A minibinder for a bacterial DNA repair methyltransferase

The target was a bacterial methylated-DNA--protein-cysteine methyltransferase, which repairs DNA by moving a methyl group from a damaged base onto one of its own cysteines. The site spanned several helices and the loops beside them, and mixed acidic, basic and nonpolar surfaces. Every structure and binding outcome described here came from computation, and none from experiment.

Target sequence: MQIRYTIMDSPLGRLLVAATSCGISAVSLGDDDAHLERELRAEYPQAELVRDEAIGAALGPILGYLEGQRPPLDLALDVEATAFQRRVWQELQAIPYGETRTYLQIAAALGNPKAVRAVGRACATNPVSLLIPCHRAVGSDGKLHGFRWGLDRKQALLDLEQGQPIRQHQGR

Starting binder, 76 residues: SLFDFDFDFGFDFDEAEHEFLRYMRRHADRFSPREQRLILRAWANIEDEDMEAFIDVLKNADPSYRRAYLRRIISQ

The predicted pose of the binder on its target:
């Protein structure tokens, strides 16, 4: 399996996007390209990874979103997931822009309010941030609790969706 | 590391969940990158009541049994 990826500048630091011929397979954020590449290899240890800046031409919706536009983020995804992960990720994708749900609300929507920790694990293992908007899942105590790319980035995304443009991201 | 999340779930993880994260942060190098990916996917899918058995397999099972166990959890 071949995965093509690019790394580009964004308001939240370096943005890595990876895709197969079938769709987007990774979206990640960071400040160190080598670290982003190691994370991609860890996610897809058996794939041939090819850096290909040409895929960037299709990524305008992701960059527009980060700049405060509200384009449709309905890019095709090509990710491996358990059945439970897919159910959680579908619930996340149903959360409207500018809204949040608690992990408990998501578990209840799946018909199992006892599965709050499992919902959290499914959010933590999301390989396509922004396209599956796990930043919109928050704790019932009002705290953010987690985001794979850092709580400062999670807060910035939530503020963006409330009309607050992302300011220069301070390192990580 | 795949297990170095900036995740604090804010509600009480039970002792077994905390032990899993602590174990993997310290001992991920016991596992190949491919196995680390399988462990992460299994962790995403394991039921809460099975977490102690899951940790026991990671710590104590031989590699072929562990791989079969992980693949079974992932396929559930």
């Amino acid at each position: 399996m071949q995965i093509r990826y690019t790394i580009m500048d964004s308001p939240l630091g370096r943005l890595l996007v990876a895709a197969t011929s079938c769709g987007i397979s990774a979206v990640s954020l960071g400040d160190d390209d080598a670290h982003l590449e190691r994370e991609l290899r860890a996610e897809y240890p058996q794939a041939e990874l090819v850096r290909d800046e040409a895929i960037g031409a299709a990524l305008g919706p992701i960059l527009g979103y980060l700049e405060g536009q509200r384009p449709p983020l309905d890019l095709a995804l090509d990710v491996e997931a358990t059945a439970f992960q897919r159910r959680v990720w579908q619930e996340l994708q149903a959360i409207p822009y500018g809204e949040t749900r608690t992990y408990l609300q998501i578990a209840a929507a799946l018909g199992n309010p006892k599965a709050v920790r499992a919902v959290g694990r499914a959010c933590a293992t999301n390989p396509v941030s922004l396209l599956i908007p796990c930043h919109r899942a928050v704790g019932s105590d009002g705290k953010l609790h987690g985001f794979r790319w850092g709580l400062d980035r999670k807060q910035a995304l939530l503020d963006l969706e409330q009309g607050q443009p992302i300011r220069q991201h301070q390192g990580r | 590391s795949l297990f170095d999340f900036d995740f604090d779930f804010g509600f009480d993880f039970d002792e077994a969940e905390h032990e899993f994260l602590r174990y993997m942060r310290r001992h991920a190098d016991r596992f190949s990158p491919r196995e680390q990916r399988l462990i992460l996917r299994a962790w995403a899918n394991i039921e809460d009541e099975d977490m102690e058995a899951f940790i026991d397999v990671l710590k104590n099972a031989d590699p072929s049994y562990r791989r079969a166990y992980l693949r079974r959890i992932i396929s559930q």

The binder's N-terminal loop, rich in phenylalanine and aspartate, lay against the target helix carrying R117, G120, R121 and A124 and the target loop containing H145, G146 and F147. Its second helix reached from target E43, P45 and Q46, past E80 and T82, to T125. Binder E17 and D48 formed salt bridges with target R121. Each new design added mutations to the best binder so far, called the working design.

When F7M was introduced into the binder, predicted binding stayed about the same. The phenylalanine, in the N-terminal loop, had rested against target A124, G146 and F147, whereas methionine found no lasting partner. An aromatic ring at this position therefore seemed dispensable, and the starting binder remained the working design.

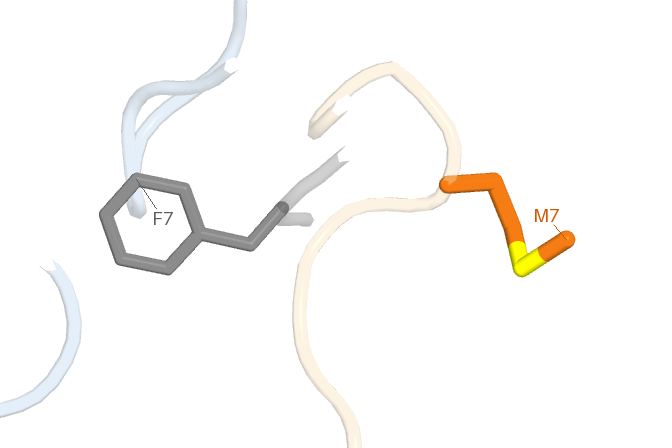
F7M, with no target residue near enough to draw; close-ups show the old side chain in gray, the new in orange and any target residues in blue. In every panel, a dashed line is a polar contact in that particular model; the discussion ignores those that don't recur across predictions.

D8S made predicted binding no different. The loop aspartate had only grazed target H145 and G146. Serine settled against target L151, while binder N45 lost its hydrogen bond to target T82. These small changes may have offset each other, and the mutation was not kept.

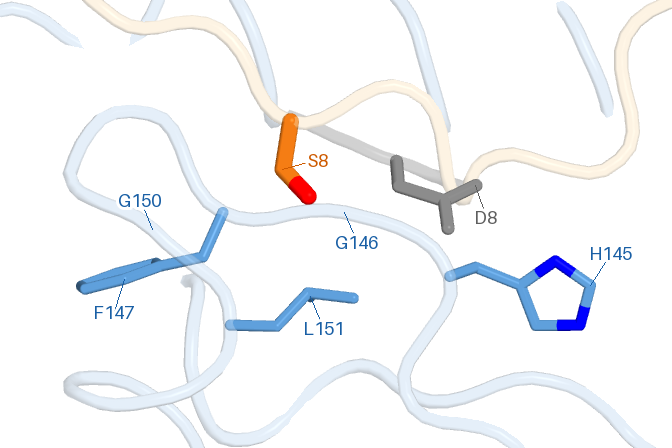
D8S beside target H145, G146, F147, G150 and L151.

Binding was modelled for F9W+D12L, and the pair helped. F9 had lain against target G120, but tryptophan held no stable contact in this model. D12 had merely brushed target R117, whereas leucine packed against target Y103 and H145. In the same loop, binder D6 gained contact with target G150, and binder D14 with target R117. A nonpolar side chain against aromatic rings was a plausible source of the gain, although neither mutation was tested alone. Both entered the working design.

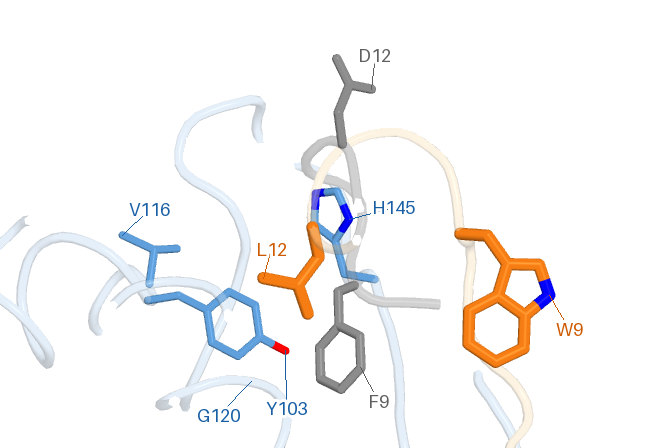
F9W+D12L with target Y103, V116, G120 and H145.

With S1H+W43Y introduced, predicted binding weakened. The backbone of S1 had hydrogen-bonded to target E39. W43, in the second helix, had covered target R121, A124 and T125 and made a backbone hydrogen bond to that arginine. The mutant could not be placed reliably, so its contacts were unknown. Tyrosine may have been too small to replace the broad indole, but the terminal mutation could also have contributed. Both were dropped.

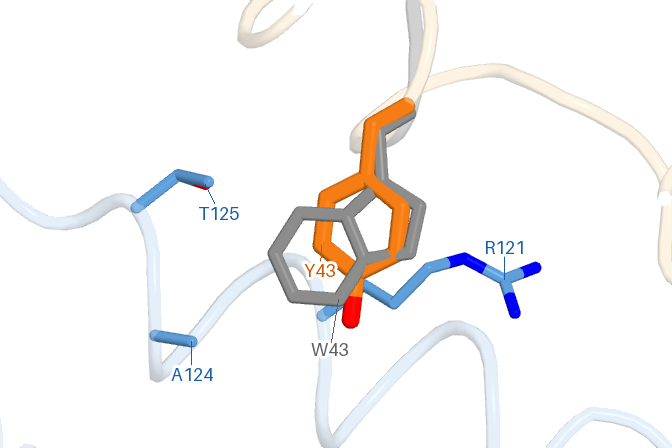
W43Y with target R121, A124 and T125.

D8H+D48W made predicted binding far weaker. D8 had shared a main-chain hydrogen bond with target H145, and D48, in the third helix, had formed salt bridges with target R117 and R121. No dependable binding mode emerged, and the design was set aside. Trading a carboxylate for a bulky neutral ring beside the arginines was a likely cause, though its effect could not be separated from that of the histidine.

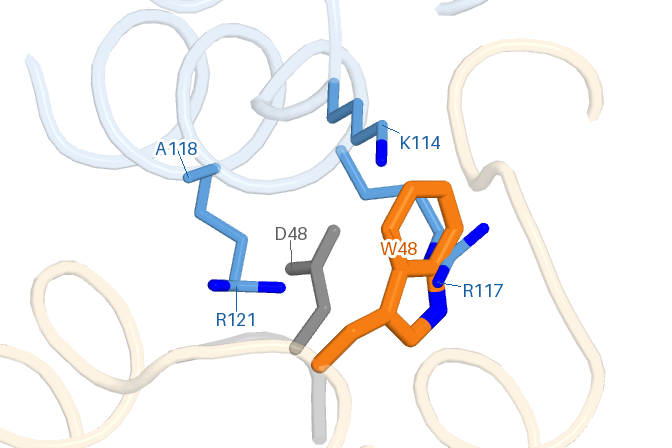
D48W overlaid on the earlier pose, with target K114, R117, A118 and R121.

Binding was computed for D14G, which helped. The aspartate, just before the first helix, had packed against target R117 and formed a salt bridge with it. Glycine hardly reached that arginine, and binder D48 lost its salt bridge to it as well. These losses did not explain the gain; perhaps glycine let the loop adopt a more comfortable backbone conformation. D14G was carried forward.

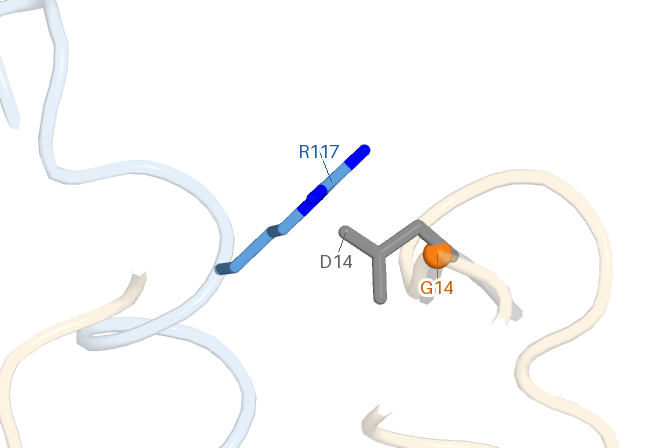
D14G next to target R117.

Once R37Y was introduced, predicted binding fell. In the second helix, R37 had formed a salt bridge with target E43, hydrogen-bonded to its backbone and leaned on target P45. Tyrosine kept only the packing against E43, and a new contact between binder F5 and target A124 did not compensate. This acidic part of the site appeared to prefer a long, positively charged donor, and R37 stayed.

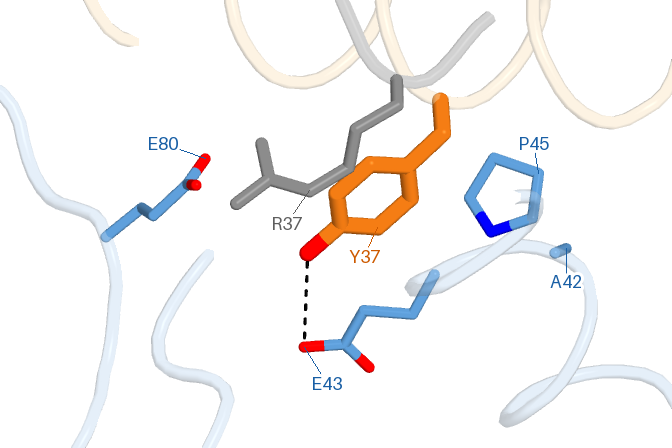
R37Y with target A42, E43, P45 and E80.

E47P made predicted binding stronger. In the loop between the second and third helices, glutamate and proline alike only skimmed target R121. The differences lay elsewhere: binder F5, D8 and W9 gained contacts with target A124, L151 and G120, respectively, while binder W43 left target A124. Proline restricts the backbone and may have helped indirectly by shaping the turn. It joined the working design.

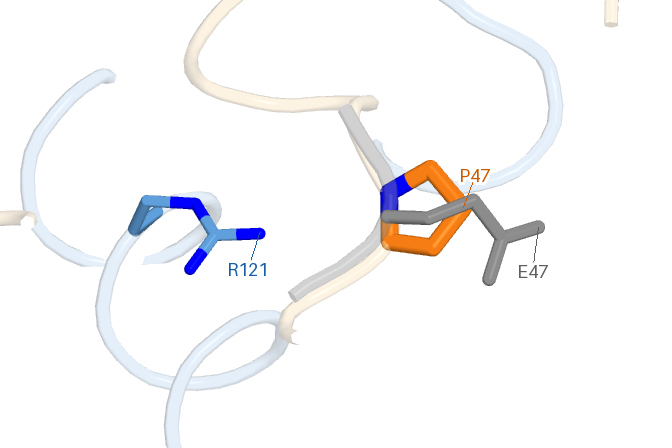
E47P near target R121.

Binding was modelled for W9F+E17D, and the pair hurt. By this stage W9 lay across target G120, C123, A124, G146 and F147, and the smaller phenylalanine no longer reached G120 or C123. In the first helix, D17 preserved the salt bridge to target R121 but lost the glutamate's packing against target R117. Binder L12 and W43 also lost their backbone hydrogen bonds to the target. Shorter reach at either position could have loosened the fit, and neither mutation was kept.

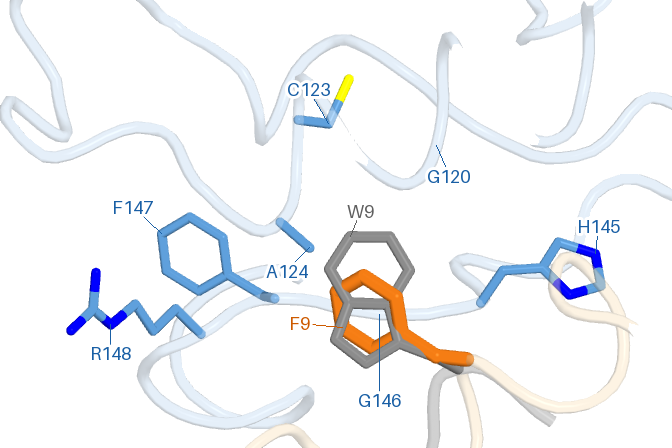
W9F with target G120, C123, A124, H145, G146, F147 and R148.

When L40P+N45F was introduced, predicted binding dropped sharply. Both positions lay in the second helix, where L40 had touched target T125 and N45 had hydrogen-bonded to target T82. The mutant had no trustworthy placement and was discarded. Proline tends to break a helix, and a phenylalanine side chain cannot replace an amide's hydrogen bond, so either mutation could have been responsible.

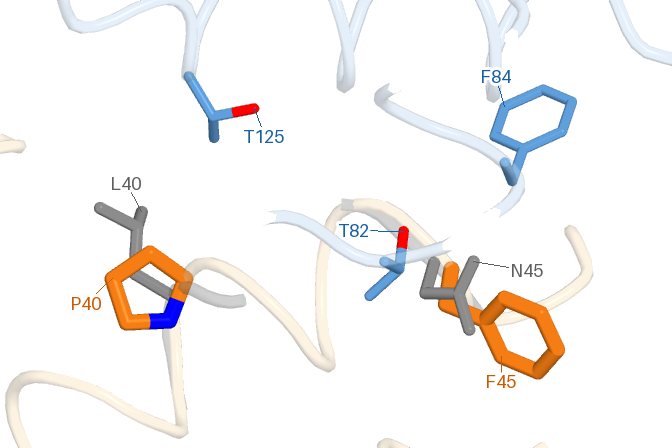
L40P+N45F with target T82, F84 and T125.

L12D+I46V made predicted binding weaker. Restoring the aspartate removed leucine's packing against target Y103 and H145 and the backbone hydrogen bond to H145, leaving a faint contact with target R117. The loop rearranged, with binder W9 losing target C123 and A124 and binder F7 moving onto target A124, G146 and F147. Valine, just past the second helix, retained isoleucine's backbone hydrogen bond to target R121. That pointed to position 12 as the likelier cause without proving it. The working design was unchanged.

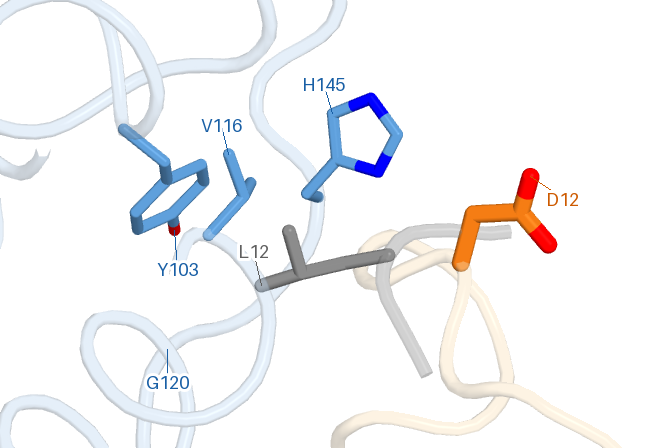
L12D with target Y103, V116, G120 and H145.

Binding was computed for P33G+R41L, which helped. Both mutations fell in the second helix. Glycine gave up most of proline's contact with target P45, and leucine exchanged the arginine's salt bridge with target E80 for packing against target E80 and T82. Binder R37 now paired with both target E43 and E80 and hydrogen-bonded to the E80 backbone, although binder W9 slipped off target G120. R37 may thus have taken over the charge pairing while leucine added nonpolar contact. The mutations were carried forward together, their separate shares unknown.

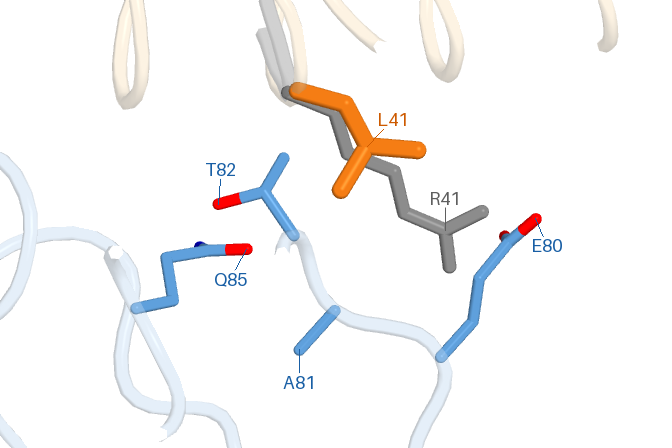
R41L with target E80, A81, T82 and Q85.

With R37N+I74N introduced, predicted binding declined. N37 hydrogen-bonded to the backbone of target E43 and touched target P45, but the neutral amide could not keep arginine's salt bridges to target E43 and E80. Position 74, in the fourth helix, scarcely met target T82 before or after. Binder E17 and D48 gained salt bridges to target R117, yet the design fell short and was dropped. As with tyrosine, the lost charge at position 37 was the probable reason, though I74N might have disturbed the fold.

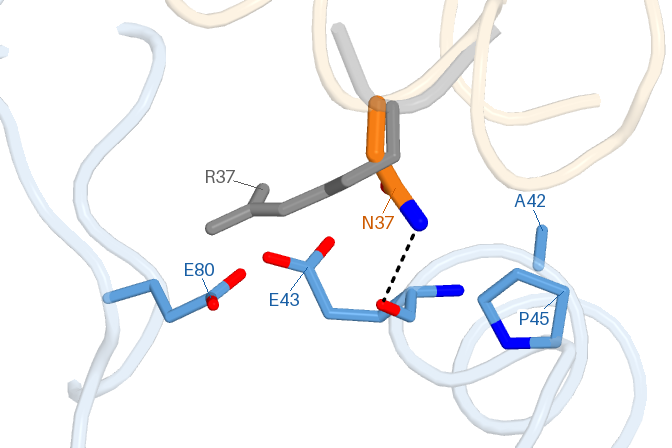
R37N with target A42, E43, P45 and E80.

N45L+I46D made predicted binding much weaker. At the end of the second helix, N45 had rested on target T82, and the backbone of neighboring I46 had hydrogen-bonded to target R121. Both interactions gave way to glancing contacts around target F84. Binder L41 also lost target T82, and binder D48 lost target R117, while binder P47 moved onto target F84. The whole turn appeared to have shifted, possibly because a charge replaced the nonpolar isoleucine, but neither mutation was isolated. Both were rejected.

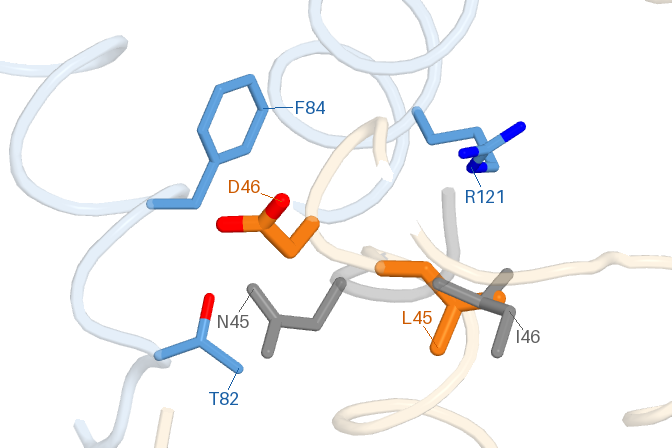
N45L+I46D with target T82, F84 and R121.

Binding was modelled for D8E+A44Y, and the pair hurt greatly. D8 had been only loosely near target H145, G146 and L151, whereas A44, in the second helix, sat directly against target Q85. No convincing complex was obtained, and the design was not kept. Because aspartate to glutamate is a mild change, the more plausible cause was a tyrosine crowding a space suited to a methyl group.

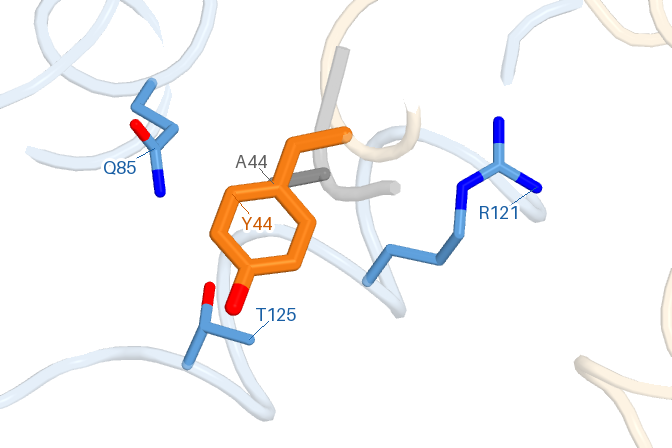
A44Y with target Q85, R121 and T125.

When D4Q was introduced, predicted binding remained much as it was. The aspartate, in the N-terminal loop, had sat close to the like charge of target E39. Glutamine removed that pairing but made no persistent contact of its own. Any repulsion there had apparently cost little, and D4 was retained.

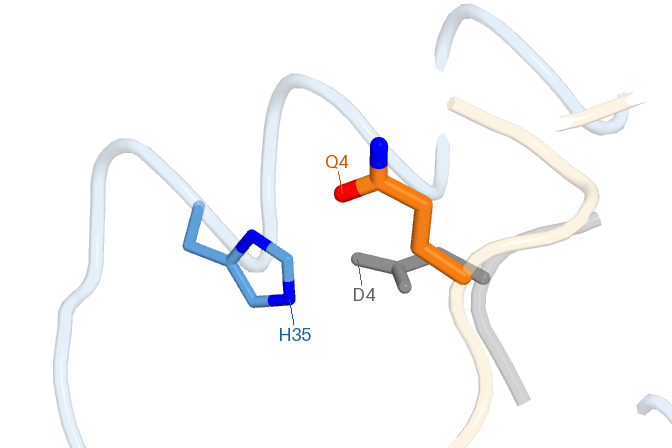
D4Q near target H35.

The best design overall carried F9W+D12L+D14G+P33G+R41L+E47P. Its predicted binding was far better than that of the starting binder, and its interface was modelled with confidence.

Final binder: SLFDFDFDWGFLFGEAEHEFLRYMRRHADRFSGREQRLILLAWANIPDEDMEAFIDVLKNADPSYRRAYLRRIISQ

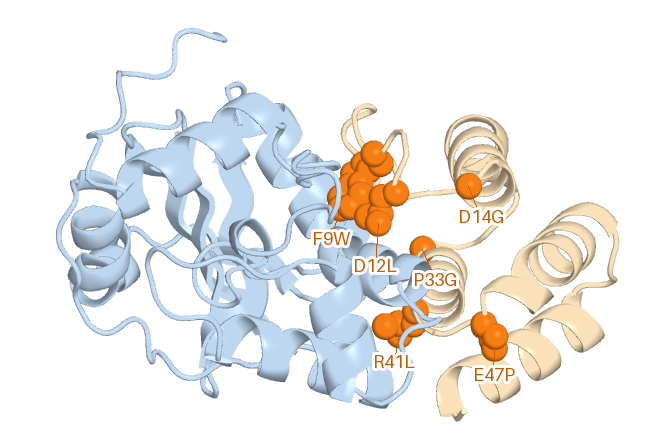
The final complex, with the target in pale blue, the binder in pale orange and side chains that differ from the start as orange spheres.

In the binder's N-terminal loop, the predictions favored leucine at position 12 against target Y103 and H145, together with tryptophan at 9 over target A124, G146 and F147. Along the second helix they favored arginine at 37 for target E43 and E80, leucine at 40 on target T125, and leucine at 41 beside target T82, accompanied by glycine at 33. The same helix did best with tryptophan at 43, a small side chain at 44 and asparagine at 45. Target R121 was a focus of the interface, held by the carboxylates of binder E17 and D48 and the backbones of binder W43 and I46. Glycine at 14 and proline at 47 each improved predicted binding with almost no direct contact.

The predictions disfavored neutral replacements for binder R37, aspartate at 12 or 46, smaller rings at 9 or 43, proline at 40, and bulky side chains at 44, 45 or 48. Most of these preferences came from paired mutations, so their assignment to single positions remained an inference.